Student: The target is a DUF4935 domain-containing protein from Mycobacterium avium complex, possibly just one domain of it: MARGLAKSAPFHRQRNSVADALLLEMYATALAAAGPGDTYAFVTTNSEDFSTVHGDRRQPHNDIADTFAPQHSSYRLGVDGLEKCLRDEFGDYLEELIAEMYFPEEPRRLDEILAAEKEMFDRIWYDRSMYHEQELIEQGKDEELKYLRRVAGPGRARVENTYGAENLGPYNKYEWGMLNGKLSALRWILGDDWDFLDT

The starting design is an 87-residue minibinder: RRARESRREERRVRRWLRLAPPAPANPPPRDDVVARVDIFVNMKFPDDGTEWTAIIRFTRTPDDDDGDGDPTPSVEIEINRTPPPPR

Structure prediction before any mutation:
């Protein structure tokens, strides 16, 4: 076990690779003690230390290639390599594992967040405006109704043109709660207090 | 691009490791094992220079199917993670 002295992989890059060399020696030892039906895989994102210097980086460096020559010993790269090992072992159950493990790892762009906040606001505002109009009609408040229609009219037209009037309600209690919950969360992301209802 | 991909890979690895149940207190005797899969994991992330090593062991044991005709596979997972020493 003299890989550090001979500048073999993983030491060929002159990095602090004592832990890497130990891991490879543990792998080789485990492989030598394999029982019937056992399989071994070495999965790394560190192609600079373990893979071929030139050409196909999915292949192990020549200095360690013999370790991966047996058919029950494989060399794989990255998270995709780990996923393949898991799929080979778990088959269809892996789809469930992936669904639990995988979701978007990047947040939405700020412009997408702002657009979503604006949509939730517009939908809520429009519904409240229409409900207020209905109240004024029922109460016979004709001058207040005229004022509401005049000041809200342009905004209502914009919202209707943007989303389609047939898509703007009426909302049941569940749908209404979802709109307000989405707006509250989006505004918290944008810097508002978590209990947005104080506005 | 490469920074975003490295962070994505790290998060994916951590998620996969979280799915593992705790290692069993008394692993099955070797004679009861149908198959063993060892995955030696070395993850080096250029964004912050962290390097993880882990051994993920999957141990398949015989199904405990007492004649109901619908066997349940038994797979036990051990994760032995060795973080790099602190600087």
């Amino acid at each position: 076990m003299a890989r550090g002295l001979a500048k073999s992989a993983p030491f060929h890059r002159q990095r602090n690779s004592v832990a890497d060399a130990l891991l490879l020696e543990m792998y080789a030892t485990a492989l030598a003690a394999a029982g019937p039906g056992d399989t071994y895989a070495f999965v790394t994102t560190n192609s600079e230390d373990f893979s071929t210097v030139h050409g196909d980086r999915r292949q192990p460096h020549n200095d360690i290639a013999d370790t991966f020559a047996p058919q029950h010993s494989s060399y794989r790269l990255g998270v995709d390599g780990l996923e393949k090992c898991l799929r080979d072992e778990f088959g269809d159950y892996l789809e469930e594992l992936i669904a639990e493990m995988y979701f978007p790892e990047e947040p939405r762009r700020l412009d997408e967040i702002l657009a979503a906040e604006k949509e939730m606001f517009d939908r809520i505002w429009y519904d409240r405006s229409m409900y207020h109009e209905q109240e004024l009609i029922e109460q016979g408040k004709d001058e207040e109704l005229k004022y509401l229609r005049r000041v809200a009219g342009p905004g209502r037209a914009r919202v209707e043109n943007t989303y389609g009037a047939e898509n703007l309600g009426p909302y049941n209690k569940y749908e209404w709660g979802m709109l307000n919950g989405k707006l509250s969360a989006l505004r918290w992301i944008l810097g508002d207090d978590w209990d947005f209802l104080d506005t | 691009r490469r920074a975003r991909e490295s962070r994505r890979e790290e998060r994916r690895v951590r998620r996969w490791l979280r799915l593992a149940p705790p290692a069993p207190a008394n692993p099955p005797p070797r004679d009861d094992v149908v198959a063993r899969v060892d995955i030696f994991v070395n993850m080096k992330f250029p964004d912050d220079g962290t390097e993880w090593t882990a051994i993920i062991r999957f141990t398949r044991t015989p199904d405990d199917d007492d004649g109901d005709g619908d066997p349940t596979p038994s797979v036990e997972i051990e994760i032995n993670r060795t973080p790099p020493p602190p600087r």

How does it sit?

Tutor: Every structure and outcome here is a computer prediction, with no lab measurement behind it. The binder's first strand pairs with the target strand from Thr39 to Val43. Binder Phe40 lies against target Leu23, Met26, Tyr27, Ala30 and Phe42, while the binder's helix and other strands reach target Val79, Leu86, Phe90 and Met101. This design is our initial parent sequence.

Student: What does P24A/K44A do?

Tutor: Predicted binding is essentially unchanged, so the parent sequence stays. Binder loop position 24 has no steady contact either way, and Ala44 keeps the backbone hydrogen bond to target Thr45, which needs no lysine side chain.

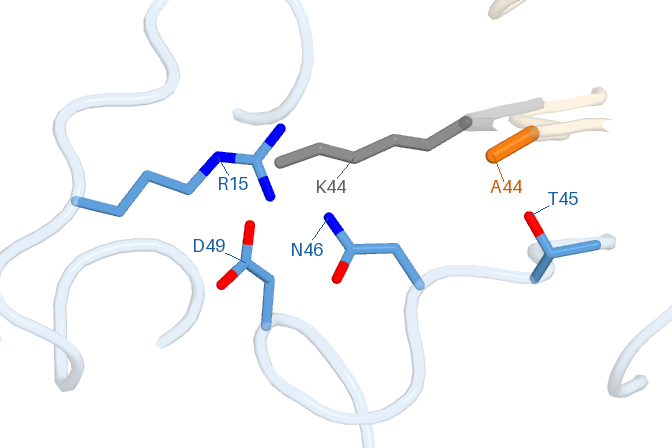
K44A near target Thr45 and Asn46, with the old side chain gray, the new one orange and target residues blue. Throughout, dashed lines are the polar contacts of just the one model drawn; the description keeps to bonds found in a majority of the models.

Student: And V37L/F58M?

Tutor: Computed binding holds about level, and neither edit is kept. On the binder's strands, Leu37 adds target Thr39 and Tyr40 to its Glu89 contact, while Met58 covers target Leu86 and Phe90 as phenylalanine does.

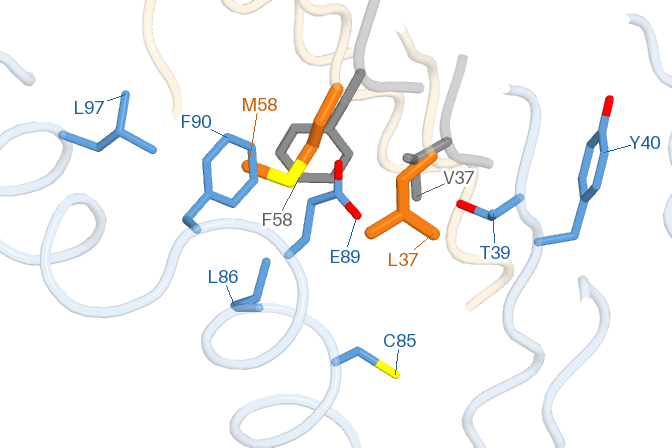
V37L/F58M with target Tyr40, Leu86, Glu89 and Phe90.

Student: What about W16L/L19A/E51R?

Tutor: Predicted binding is about the same, and the parent sequence stands. In the binder helix, Leu16 keeps target Met101 but loses Leu86, and Ala19 gives up only a glancing Met101 contact. Binder Arg51 turns a like-charge encounter with target Asp20 into a salt bridge, without net benefit.

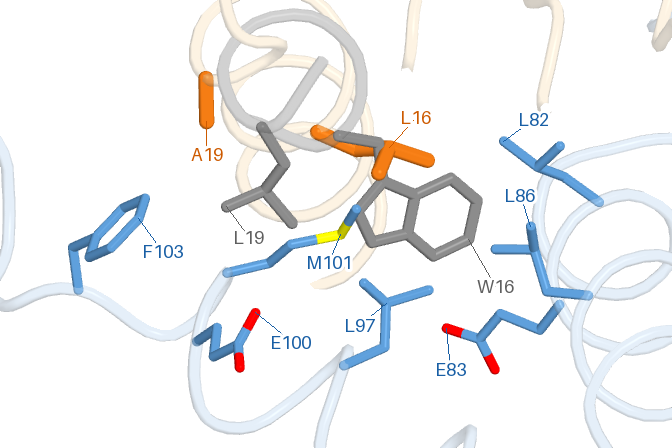
W16L/L19A with target Leu86, Met101 and Phe103.

Student: How does R7N/F40P fare?

Tutor: It underperforms badly in silico, with no reliable pose, and is dropped. Binder Arg7 has no steady contact, so F40P is the likelier cause. Proline removes the ring from its hydrophobic site and lacks the backbone NH for pairing alongside target Ala41 and Val43.

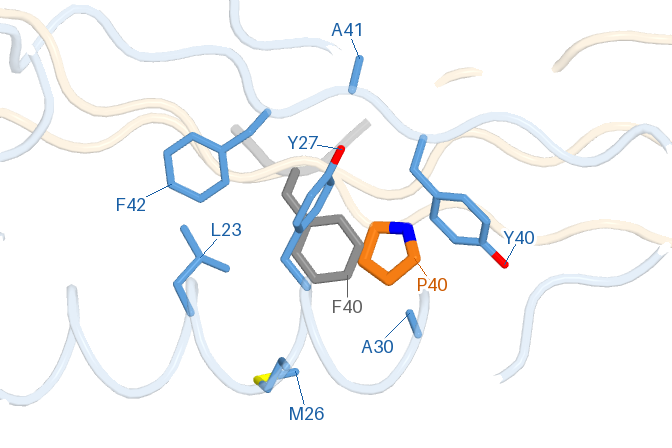
F40P laid onto the earlier pose, with target Leu23, Met26, Tyr27 and Phe42.

Student: And R4T/L19T?

Tutor: Computed binding hardly moves, so we keep the parent sequence. Neither helix threonine contacts the target steadily, and the binder's original Leu19 only grazes target Met101.

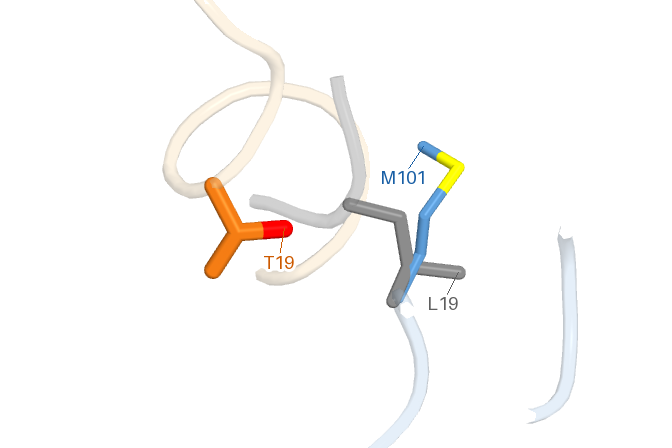
L19T near target Met101, with the old binder laid onto the new pose.

Student: What happens with E9K/M43L?

Tutor: Predicted binding is improved, and this becomes the parent sequence. Helix residue Lys9 still touches target Val79 and adds salt bridges to Asp80 and Glu83. Strand residue Leu43 adds target Gly78 to its Thr45 contact. Reversing the charge beside an acidic patch plausibly helps, though either edit could contribute.

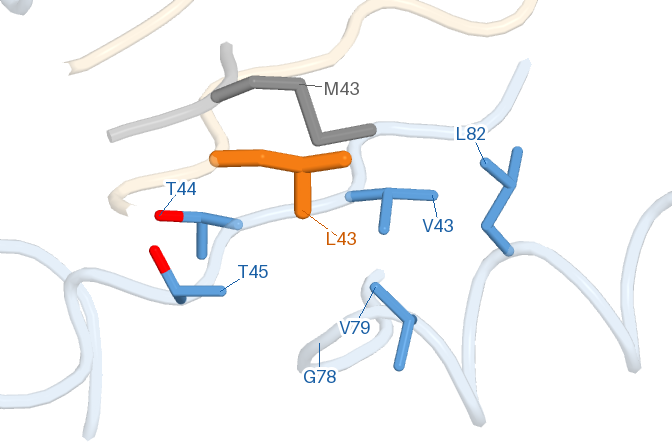
M43L with target Thr45, Gly78 and Val79.

Student: And V37G/K44A?

Tutor: Predicted binding is practically unchanged, and neither is adopted. Binder Gly37 only brushes target Thr39 and Glu89, and Ala44 again preserves the backbone bond to target Thr45. Both side chains seem dispensable.

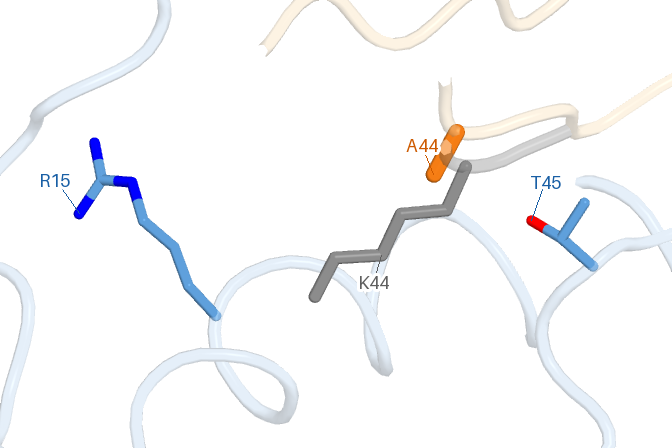
K44A with target Arg15 and Thr45.

Student: What about W16L/P22E/R36T?

Tutor: Computed binding goes up, and all three enter the parent sequence. Binder Thr36 keeps the backbone bonds to target Asp38 and Thr39 and adds a hydrogen bond from its hydroxyl to Asp38. Binder Leu16 trades target Met101 for Leu86, loop residue Glu22 has no steady contact, and Leu19 now rests on target Phe103. The new bond may explain the gain, but it isn't isolated.

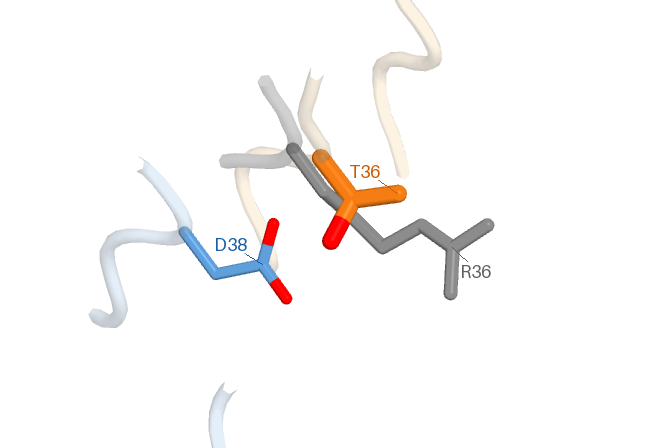
R36T with target Asp38.

Student: And T36Q/K44L?

Tutor: Predicted binding is weaker, so both are discarded. Binder Leu44 retains the backbone bond to target Thr45, but Gln36 loses the side-chain bond to target Asp38. A short hydroxyl-bearing residue may fit that spot better.

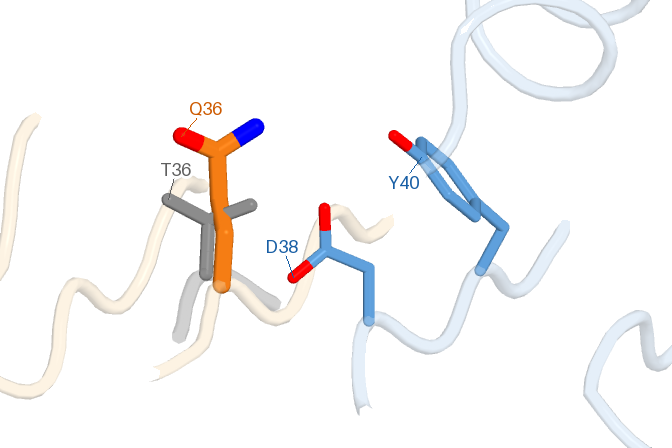
T36Q with target Asp38 and Tyr40.

Student: How about K9Q/T36R?

Tutor: Computed binding goes down sharply, and the variant is set aside. Binder Arg36 also lacks the side-chain bond to target Asp38. Gln9 touches target Glu83, as Lys9 does in this parent sequence, but brings no positive charge to that acidic area. Both changes may matter.

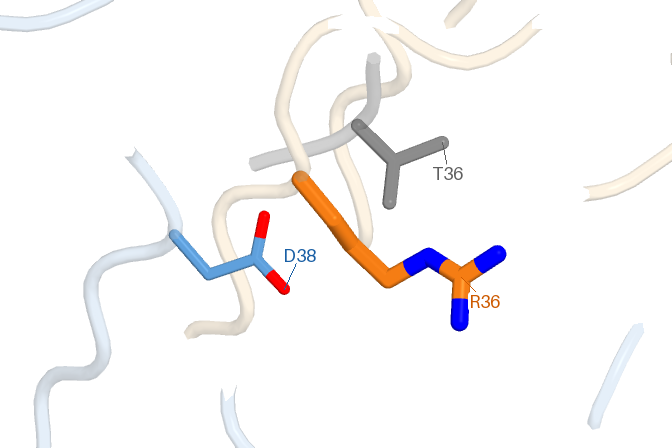
T36R with target Asp38.

Student: And A20L/D38T/R60F?

Tutor: Predicted binding is reduced, and the parent sequence stays. Binder Leu20 still just skims target Met101, and Thr38 keeps the strand pairing and its contact with target Tyr40. Binder Phe60 loses arginine's contact with target Phe90, while Thr36 loses a backbone bond to target Asp38. Either loss could be responsible.

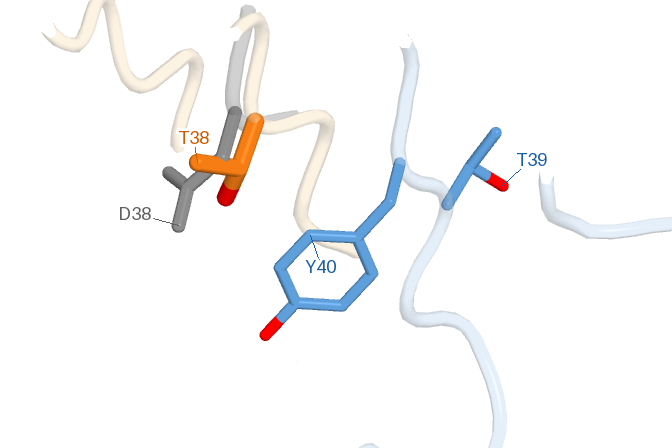
D38T with target Thr39 and Tyr40.

Student: What does V37I/D38I/F45Y do?

Tutor: It falls far below the parent sequence in silico and isn't kept. Both isoleucines preserve their predecessors' contacts, but binder Tyr45, further along the strand, loses phenylalanine's contact with target Val79. Its added hydroxyl may suit that nonpolar spot poorly. Binder Thr36 also loses its side-chain bond to target Asp38.

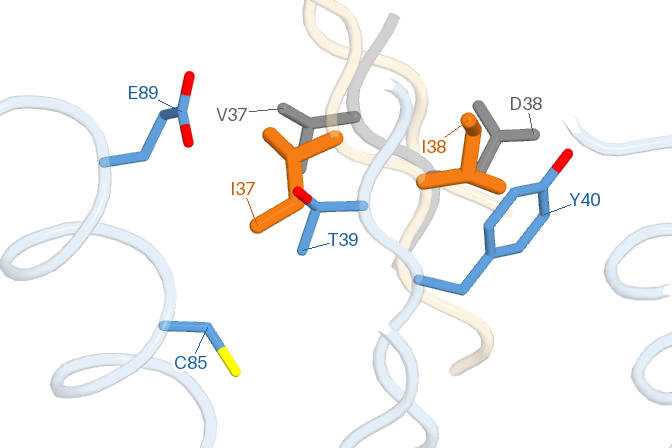
V37I/D38I with target Thr39, Tyr40 and Glu89.

Student: And V41I/F45L/R60H?

Tutor: Predicted binding is much weaker, so none carries forward. Binder Ile41 still touches target Leu82, and His60 exchanges packing on target Phe90 for a hydrogen bond to Glu89. Binder Leu45, like tyrosine, fails to hold target Val79. That suggests a preference for phenylalanine, although neither replacement comes alone.

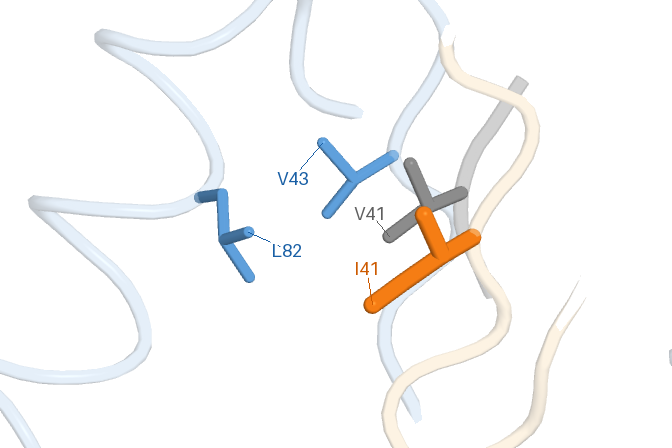
V41I with target Val43 and Leu82.

Student: What about T36N/N42L?

Tutor: Computed binding goes down steeply, and both are dropped. Binder Leu42 keeps its backbone bonds and touches target Phe50, but puts a greasy side chain against target Asp20, where asparagine donates a hydrogen bond. Binder Asn36 loses the side-chain bond to target Asp38, so the cost probably comes from these polar sites.

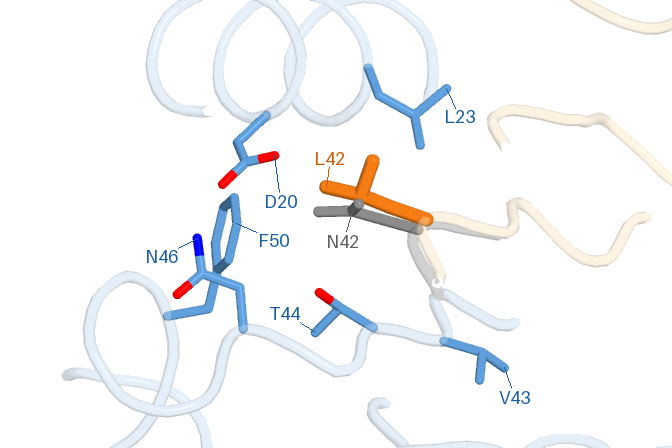
N42L with target Asp20, Thr44 and Phe50.

Student: And R12F/R14W?

Tutor: This variant underperforms in silico, leaving the parent sequence in place. In the helix, Phe12 keeps target Ile98 and removes a like-charge encounter with target Arg87, but forfeits the salt bridge to Glu95, which may matter more. Binder Trp14 loses only a faint contact with target Glu106.

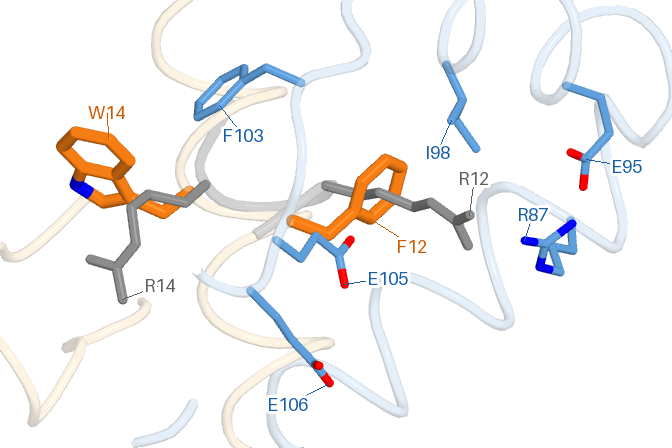
R12F/R14W with target Arg87, Glu95, Ile98 and Glu106.

Student: How does E10G/V75A do?

Tutor: Predicted binding is greatly reduced, the pose shifts, and neither edit stays. Binder Gly10 loses target Val79, and Ala75, on the third strand, loses target Phe90 and Tyr93. Glycine may also loosen the helix, but the two effects can't be separated.

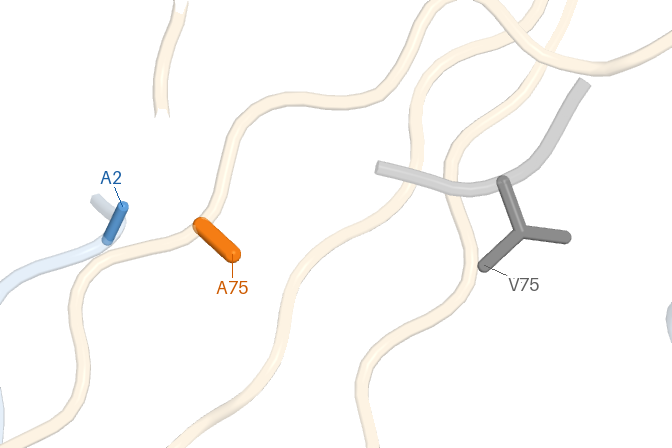
V75A with target Ala2, the old binder laid onto the new pose.

Student: And V13F/F58L?

Tutor: Predicted binding is stronger, making this the parent sequence. In the helix, Val13 touches target Val79 and Leu82, whereas Phe13 also reaches Glu83, Leu86 and Ile98. Binder Leu58 keeps target Leu86 and Phe90 and adds Glu89. The ring probably fills a largely hydrophobic space better, though F58L may share the credit.

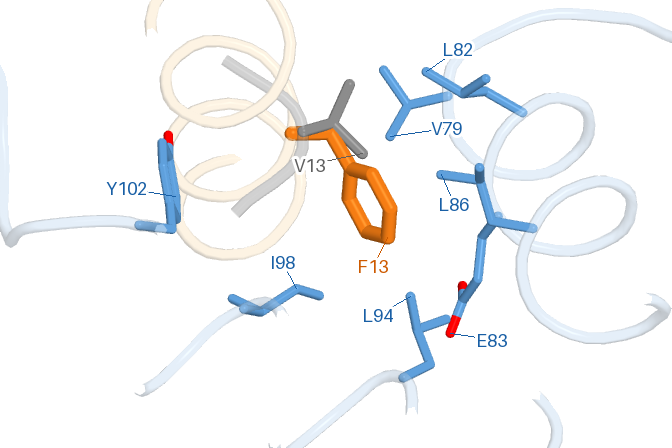
V13F with target Val79, Leu82, Leu86 and Ile98.

Student: What about L19A/E51R?

Tutor: Computed binding goes down a long way, so the parent sequence stays. Binder Arg51 again forms a salt bridge with target Asp20, but Ala19 loses target Phe103, and Leu16 comes off target Leu86. These edits appear harmless in the earlier variant with W16L, where the parent's Leu19 is barely engaged. Its packing in the present design may be what makes removal costly.

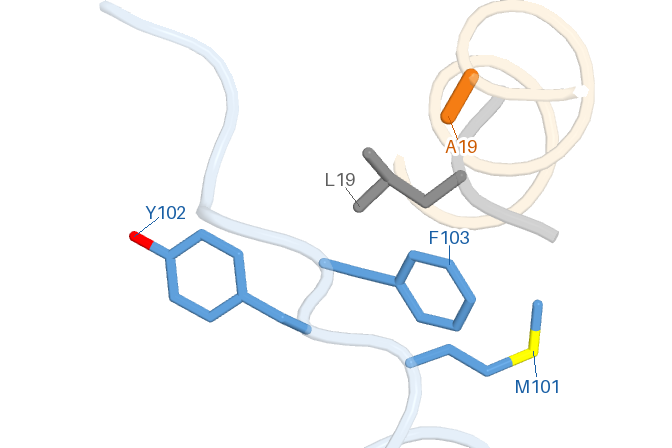
L19A with target Met101, Tyr102 and Phe103.

Student: Which design is best overall?

Tutor: The one carrying E9K/V13F/W16L/P22E/R36T/M43L/F58L. Its predicted binding is far stronger than the start's, with a confidently modelled interface: RRARESRRKERRFRRLLRLAPEAPANPPPRDDVVATVDIFVNLKFPDDGTEWTAIIRLTRTPDDDDGDGDPTPSVEIEINRTPPPPR

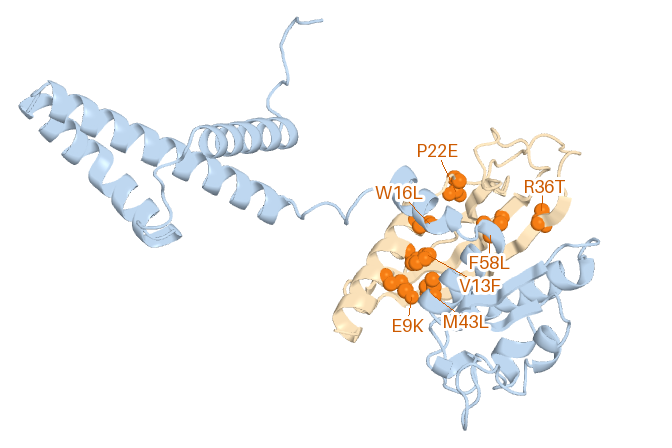
The final complex, target pale blue and binder pale orange, with side chains that differ from the start as orange spheres.

Student: So what does this target want from a binder?

Tutor: The predictions favor a binder strand paired along target Thr39 to Thr45, with Phe40 in the hydrophobic site around target Leu23 and Tyr27. On that strand they favor Thr36 and Asn42 for hydrogen bonds to target Asp38 and Asp20, and Phe45 against target Val79.

They also favor nonpolar cover for the target's helices, from binder Phe13, Leu16, Leu58 and Val75, with Leu19 on target Phe103. Around this, positive residues at binder positions 9, 11, 12, 15 and 60 meet acidic target side chains. Binder positions 37 and 44 seem tolerant.

Since edits come in groups, the cautions are inferences. The predictions argue against proline in the paired strand, replacing those polar partners, and trimming engaged hydrophobic side chains. They also show that a new salt bridge, such as binder Arg51 to target Asp20, need not improve a design.